User: The target is an XRE family transcriptional regulator.

Target sequence: MDENTPDVVTVADDDILANRILPGIRALREHLGCSLQEALIMFTERYEVLRVERPDEFSQPRDEYWNGFYS

Starting minibinder: GFNILLLEPDPEIYRIFVDVMREVQTEEVRLFVLFDPETNELLVFLKGGLKPIREISSKQFEAALKKNGGSFKKALRAILKEVVASQ

The two are predicted to dock like this:
């Protein structure tokens, strides 16, 4: 019985993999009804999970993915 | 370049951010911003930083608008000038 198992939020996964950062953040905001900062945190955390679990599905390599965002 | 990320495209808002950031940034304090035009939420980062140095809620941005006569540009300038000064 897994009554307290947290659900994984996957609504932005296609956006994350396709390097559609802003649409992905928007999808998280809409799905969760959360703040902009919370959506960014969740996007970033999910991004790191996907880099580990589905690395070959990304459209951009790590060193190019965030160009212009954290540079 | 300018590190201005709008959650939805808005050329008028984008241009205002360009003008204001050019005005308030210094050689020592360079910013990038993430802004949601639907809610007026704003995250401000130091360039190269991984966490926001300031989160401006919808209420805080709207208060800045009211304080500045409803002018988006004046409100944004007041906000970002204070952020730069606090660094």
């Amino acid at each position: 019985m897994d009554e307290n198992t947290p659900d994984v939020v996957t609504v932005a996964d296609d956006d994350i993999l396709a390097n559609r950062i802003l649409p992905g953040i928007r999808a998280l905001r809409e799905h969760l009804g959360c703040s902009l900062q919370e959506a960014l945190i969740m996007f970033t955390e999910r991004y790191e999970v996907l880099r580990v679990e589905r690395p070959d599905e990304f459209s951009q390599p790590r060193d190019e993915y965030w160009n212009g965002f954290y540079s | 370049g300018f590190n201005i990320l709008l959650l939805e495209p808005d050329p008028e808002i984008y241009r205002i951010f360009v003008d204001v950031m050019r005005e308030v940034q210094t050689e020592e304090v360079r910013l990038f911003v993430l802004f949601d035009p639907e809610t007026n939420e704003l995250l401000v980062f130091l360039k190269g930083g991984l966490k926001p140095i300031r989160e401006i809620s919808s209420k805080q941005f709207e208060a800045a608008l009211k304080k500045n006569g409803g002018s988006f540009k004046k409100a944004l300038r007041a906000i970002l000038k204070e952020v730069v000064a606090s660094q």

Nothing here is measured; all structures and effects on binding come from a model's predictions.

Were the binder to carry L43F+G48M, how would it fare?

Model: Likely far worse than the starting design, which remains the reference. Binder L43 rests against target L36 and Q37, and G48 makes a backbone hydrogen bond with target Y70. The variant has no reliable placement, so crowding by either larger side chain is only a guess.

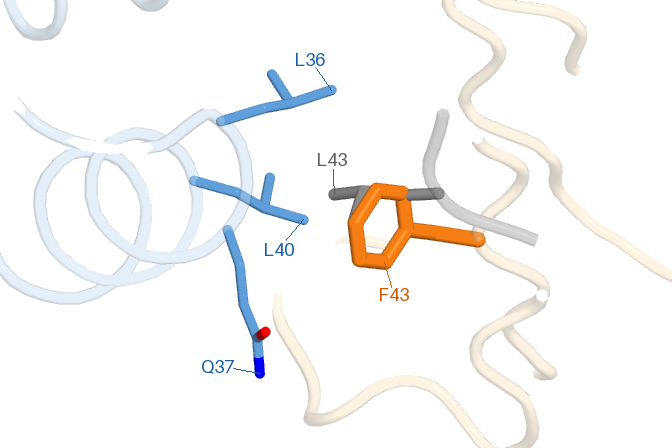
L43F beside target L36, Q37 and L40, with the old side chain gray, the new one orange and target residues blue. Each close-up shows one of several predicted models, with close polar atoms joined by dashes; the discussion ignores those that don't recur across predictions.

User: True or false: L7I+E41R+K47I would favor binding.

Model: False; it is predicted to disfavor binding heavily, with no dependable docked structure. In the reference, L7 nestles among target L22, I25, R26 and L36, E41 forms a salt bridge with target R29, and K47 touches target S71. Arginine at 41 could repel that R29, though any of the three mutations may contribute.

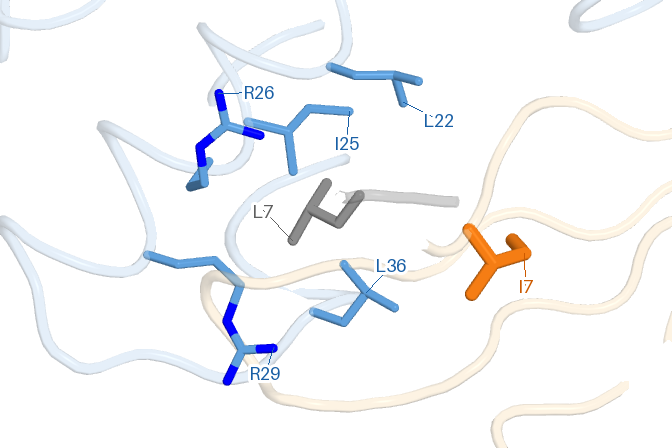
L7I, overlaid on the earlier design's pose, near target L22, I25, R26, R29 and L36.

User: Would L7V+L43T strengthen the binder's grip?

Model: No, the predicted grip weakens sharply, and its geometry is uncertain. Both leucines contact target L36. Shorter, beta-branched replacements may leave that nonpolar patch poorly covered.

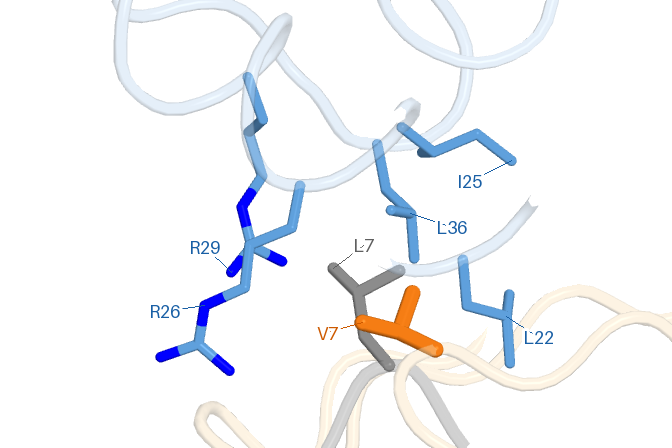
L7V near target L22, I25, R26, R29 and L36.

User: Does F32S+G49K compromise binding?

Model: No, it is a predicted improvement and becomes the reference. On the binder's second strand, F32 lies against target F69 and Y70, whereas S32 only grazes F69. Loop position 49 just brushes target Y70 either way. Binder N3 gains a hydrogen bond to the target's F69 backbone and L50 reaches target W66, though F45 leaves target Y70. Removing the ring may let this target loop settle closer.

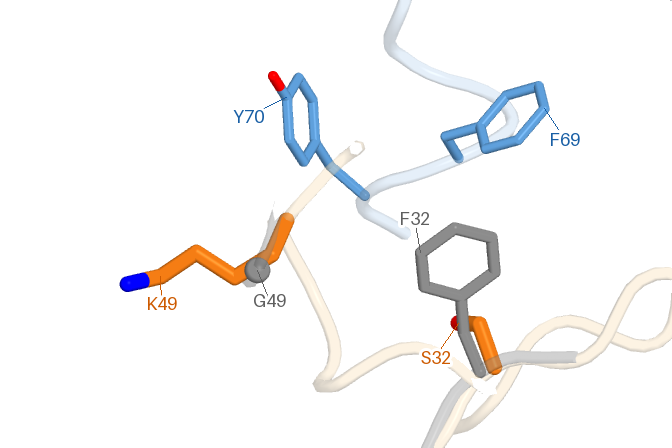
F32S+G49K beside target F69 and Y70.

User: What is the net effect of E41M+L43W?

Model: A large predicted loss, with no trustworthy arrangement of the complex. Methionine cannot reproduce E41's salt bridge with target R29. Tryptophan may also be too bulky where L43, on the same strand, meets target L36, Q37 and L40.

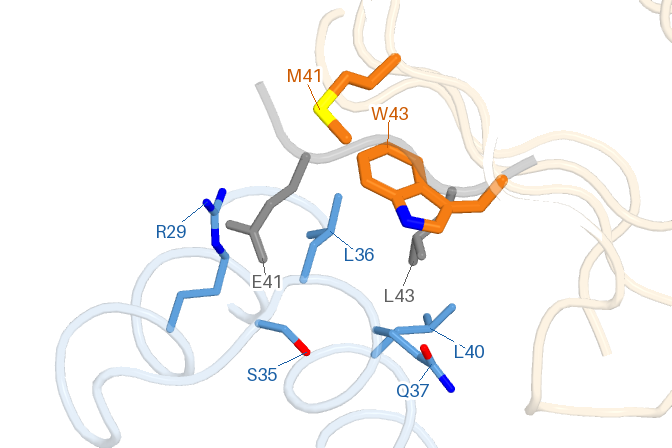
L43W and E41M near target R29, S35, L36, Q37 and L40.

User: True or false: L5N+P11D+T39D would boost affinity.

Model: True, predicted affinity rises greatly, and this becomes the reference. On the first strand, N5 keeps leucine's contacts with target L22 and F69 and adds a hydrogen bond to the F69 backbone. In a binder loop, D39 forms a salt bridge with target R29, which threonine merely skims. Helix position 11 has no lasting target contact before or after. The new polar bonds plausibly share the credit.

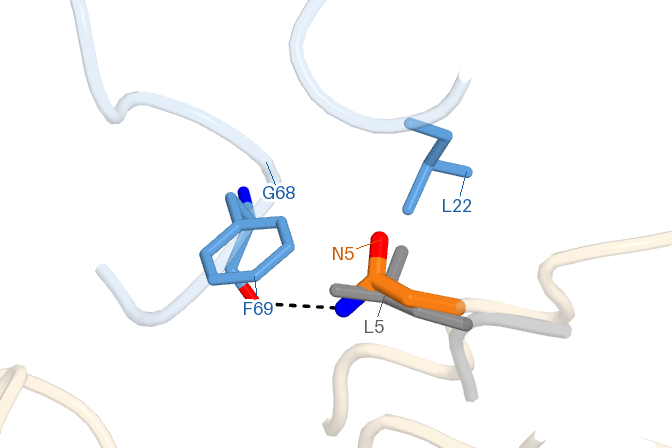
L5N beside target L22, G68 and F69.

User: How would a binder carrying N5I+K47R fare?

Model: Likely far worse than the reference. I5 still touches target L22 and F69 but cannot make asparagine's hydrogen bond, and binder N3 loses target G68 and F69. R47 adds a hydrogen bond to the target's S71 backbone, apparently too little to compensate.

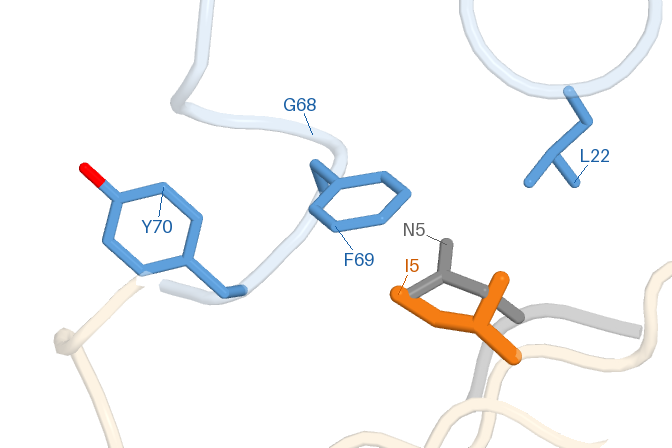
N5I beside target L22, G68, F69 and Y70.

User: True or false: E8D+F45Y would favor binding.

Model: False; the model strongly disfavors it. E8 forms a salt bridge with target R26, while the shorter D8 makes no consistent contact. Y45 keeps phenylalanine's contact with target L40 and adds a hydrogen bond to target Q37, and binder E38 picks up R26. The lost reach at 8 may matter, but these mixed changes don't explain so large a drop.

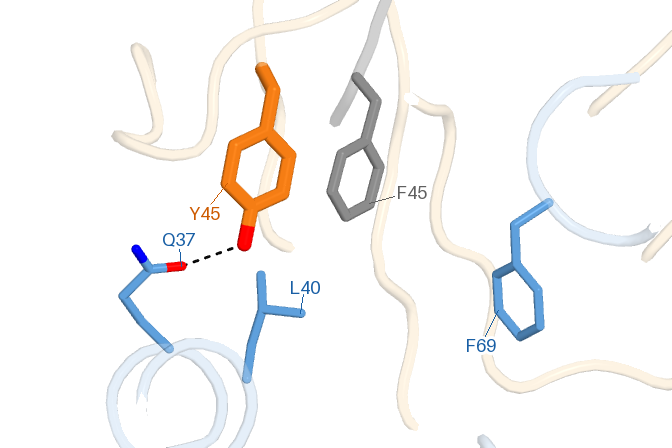
F45Y near target Q37, L40 and F69.

User: Would L7S+E8L+E41D strengthen the grip?

Model: No, it is expected to weaken it severely. S7 gives up most of leucine's packing, only skimming target L22 and R26. L8 touches R26 but has no charge to pair with it. D41 preserves the salt bridge to target R29 and the hydrogen bond to the target's L36 backbone, so positions 7 and 8 are the likelier causes.

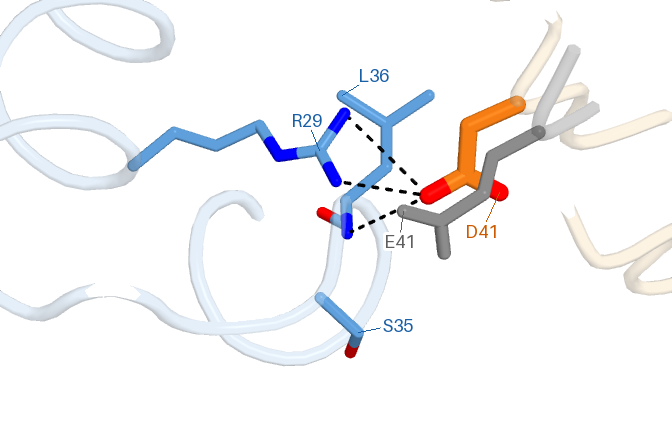
E41D beside target R29, S35 and L36.

User: Does N5L+D39Y compromise binding?

Model: Yes, badly, by prediction. L5 retains contact with target L22 and F69 but drops the backbone hydrogen bond, and Y39 leans on target R29 without a salt bridge. Nonpolar contact seems a poor substitute for these polar bonds.

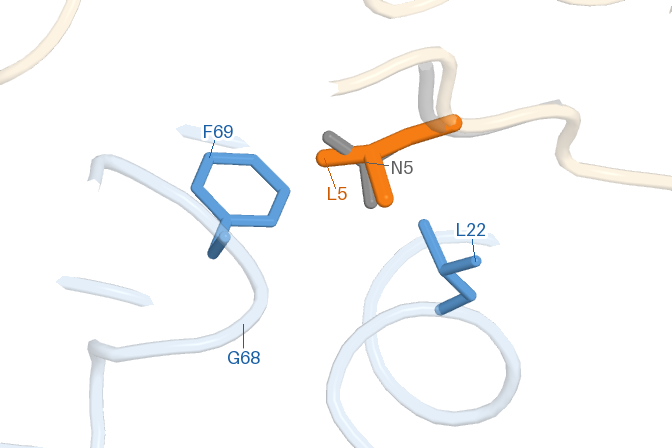
N5L beside target L22, G68 and F69.

User: What is the net effect of E8G+G48A?

Model: A net loss in predicted binding. G8 loses the salt bridge and hardly reaches target R26. A48 keeps glycine's backbone hydrogen bond with target Y70, which points toward the missing glutamate without proving it responsible.

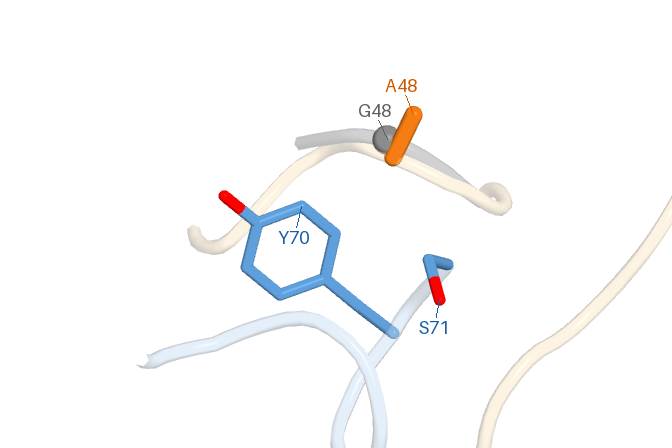
G48A beside target Y70 and S71.

User: True or false: N3F+F45L would boost affinity.

Model: True, computed affinity goes up, making this the reference. On the first strand, N3 touches target G68 and F69 and hydrogen-bonds to the S71 backbone. F3 trades that bond for contact along the whole stretch from G68 to S71. L45 gives up phenylalanine's contact with target L40 and just brushes Y70, while binder E55 gains a hydrogen bond to target Q37. The new ring's broad coverage of the target's tail is a plausible source of the gain.

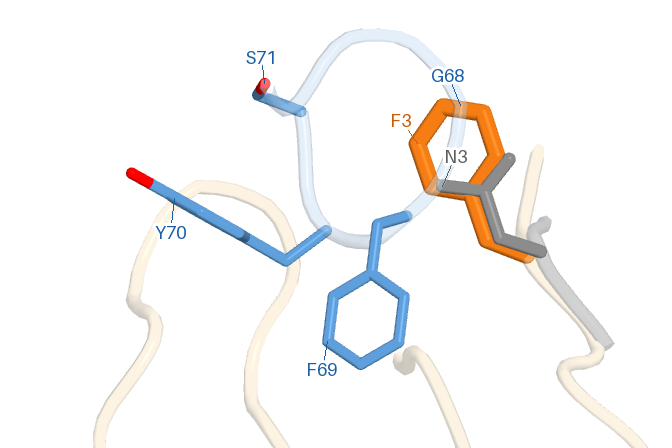
N3F beside target G68, F69, Y70 and S71.

User: Were the binder to carry F3V+N5F, how would it do?

Model: Likely far worse than the reference. V3 loses its hold on the target's tail, and F5 forfeits the hydrogen bond to target F69, scarcely touching L22. Binder I4 and L6 now meet the target while L7 loses contacts, suggesting that the strand shifts.

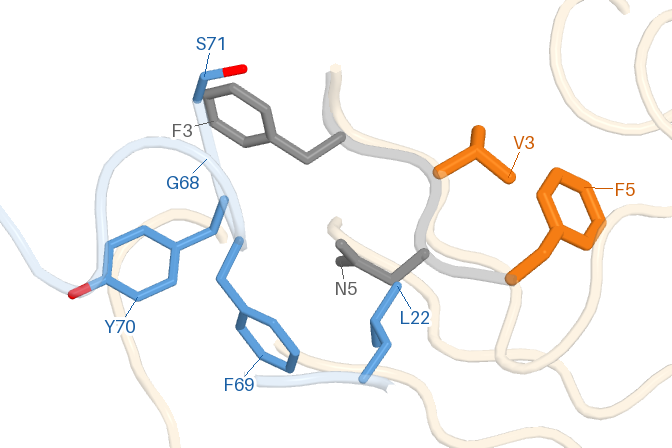
F3V+N5F near target L22, G68, F69, Y70 and S71.

User: True or false: G48L+L50T would favor binding.

Model: False; it is predicted to disfavor binding. L48 loses the backbone hydrogen bond with target Y70. L50 contacts target T44, W66, F69 and Y70, but T50 keeps only T44. Binder L45 moves against target F69 and Y70, seemingly without replacing what this loop loses.

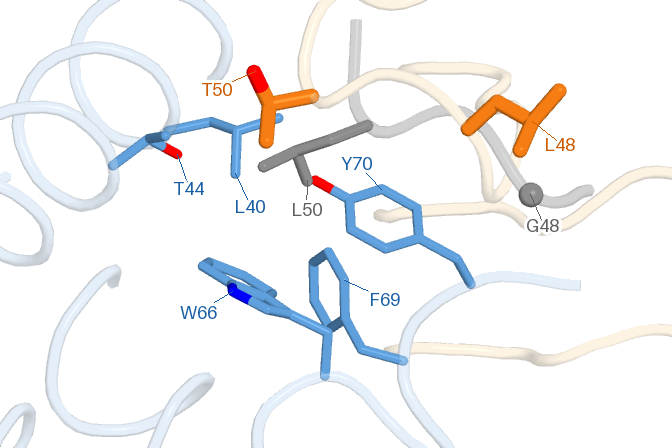
L50T and G48L near target L40, T44, W66, F69 and Y70.

User: Would E8D+D39L+E41K strengthen the grip?

Model: No, the modelled grip is far weaker, and no convincing complex emerges. All three original residues form salt bridges, E8 with target R26, and D39 and E41 with target R29. Shortening one acid, removing another and reversing the third's charge probably undoes that network.

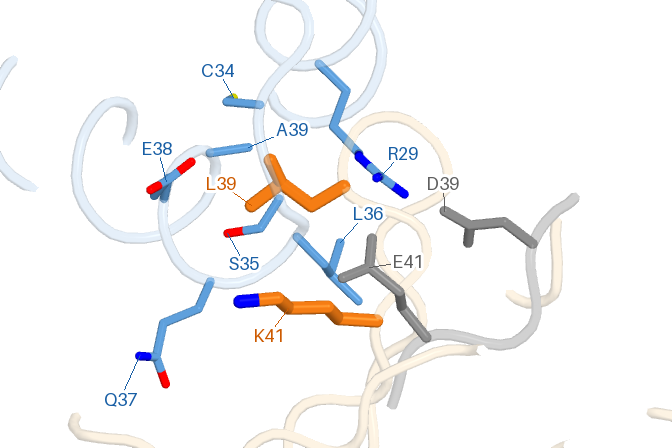
E41K and D39L, overlaid on the earlier design's pose, near target R29, S35, L36 and Q37.

User: Does N5L+L50K compromise binding?

Model: Yes, the predicted loss is large. L5 lacks the hydrogen bond to target F69 and only grazes L22. K50 keeps target Y70 but loses T44, W66 and F69, perhaps because a charged side chain suits this aromatic cluster poorly.

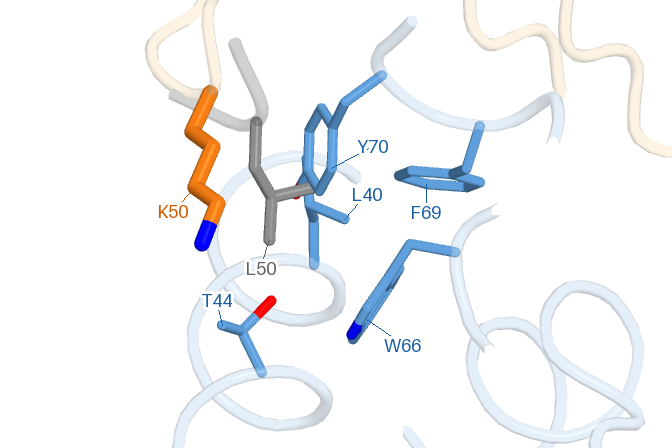
L50K near target L40, T44, W66, F69 and Y70.

User: Which design is best overall, and what does this target want?

Model: The best carries F32S+G49K, L5N+P11D+T39D and N3F+F45L. It is predicted to bind far better than the start, with a confidently modelled interface.

Its sequence: GFFINLLEPDDEIYRIFVDVMREVQTEEVRLSVLFDPEDNELLVLLKGKLKPIREISSKQFEAALKKNGGSFKKALRAILKEVVASQ

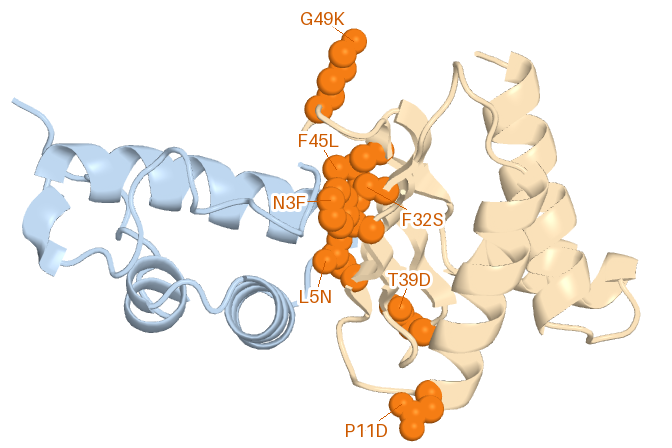
The whole final complex, with the target pale blue, the binder pale orange and side chains that differ from the start as orange spheres.

Every round changes several residues, so individual preferences are inferences. For the target's tail, the predictions favor a ring at binder position 3 and leucine at 50 to cover the aromatic residues. They also favor hydrogen bonds to the tail's backbone, with N5 and S32 engaging target F69 and G48 engaging target Y70.

Along the target's helices, they favor binder L7 and L43 against the nonpolar surface of target L22, I25, L36 and L40, supported by binder L34 and P52, with E55 bonding to target Q37. Target R26 and R29 call for acids: binder E8 and E38 pair with R26, D39 and E41 with R29, and D36 with both.

The predictions argue against removing or reversing those charges, shortening E8, making position 5 hydrophobic, enlarging 48 much, or replacing the leucines at 7, 43 and 50 with the residues tried here.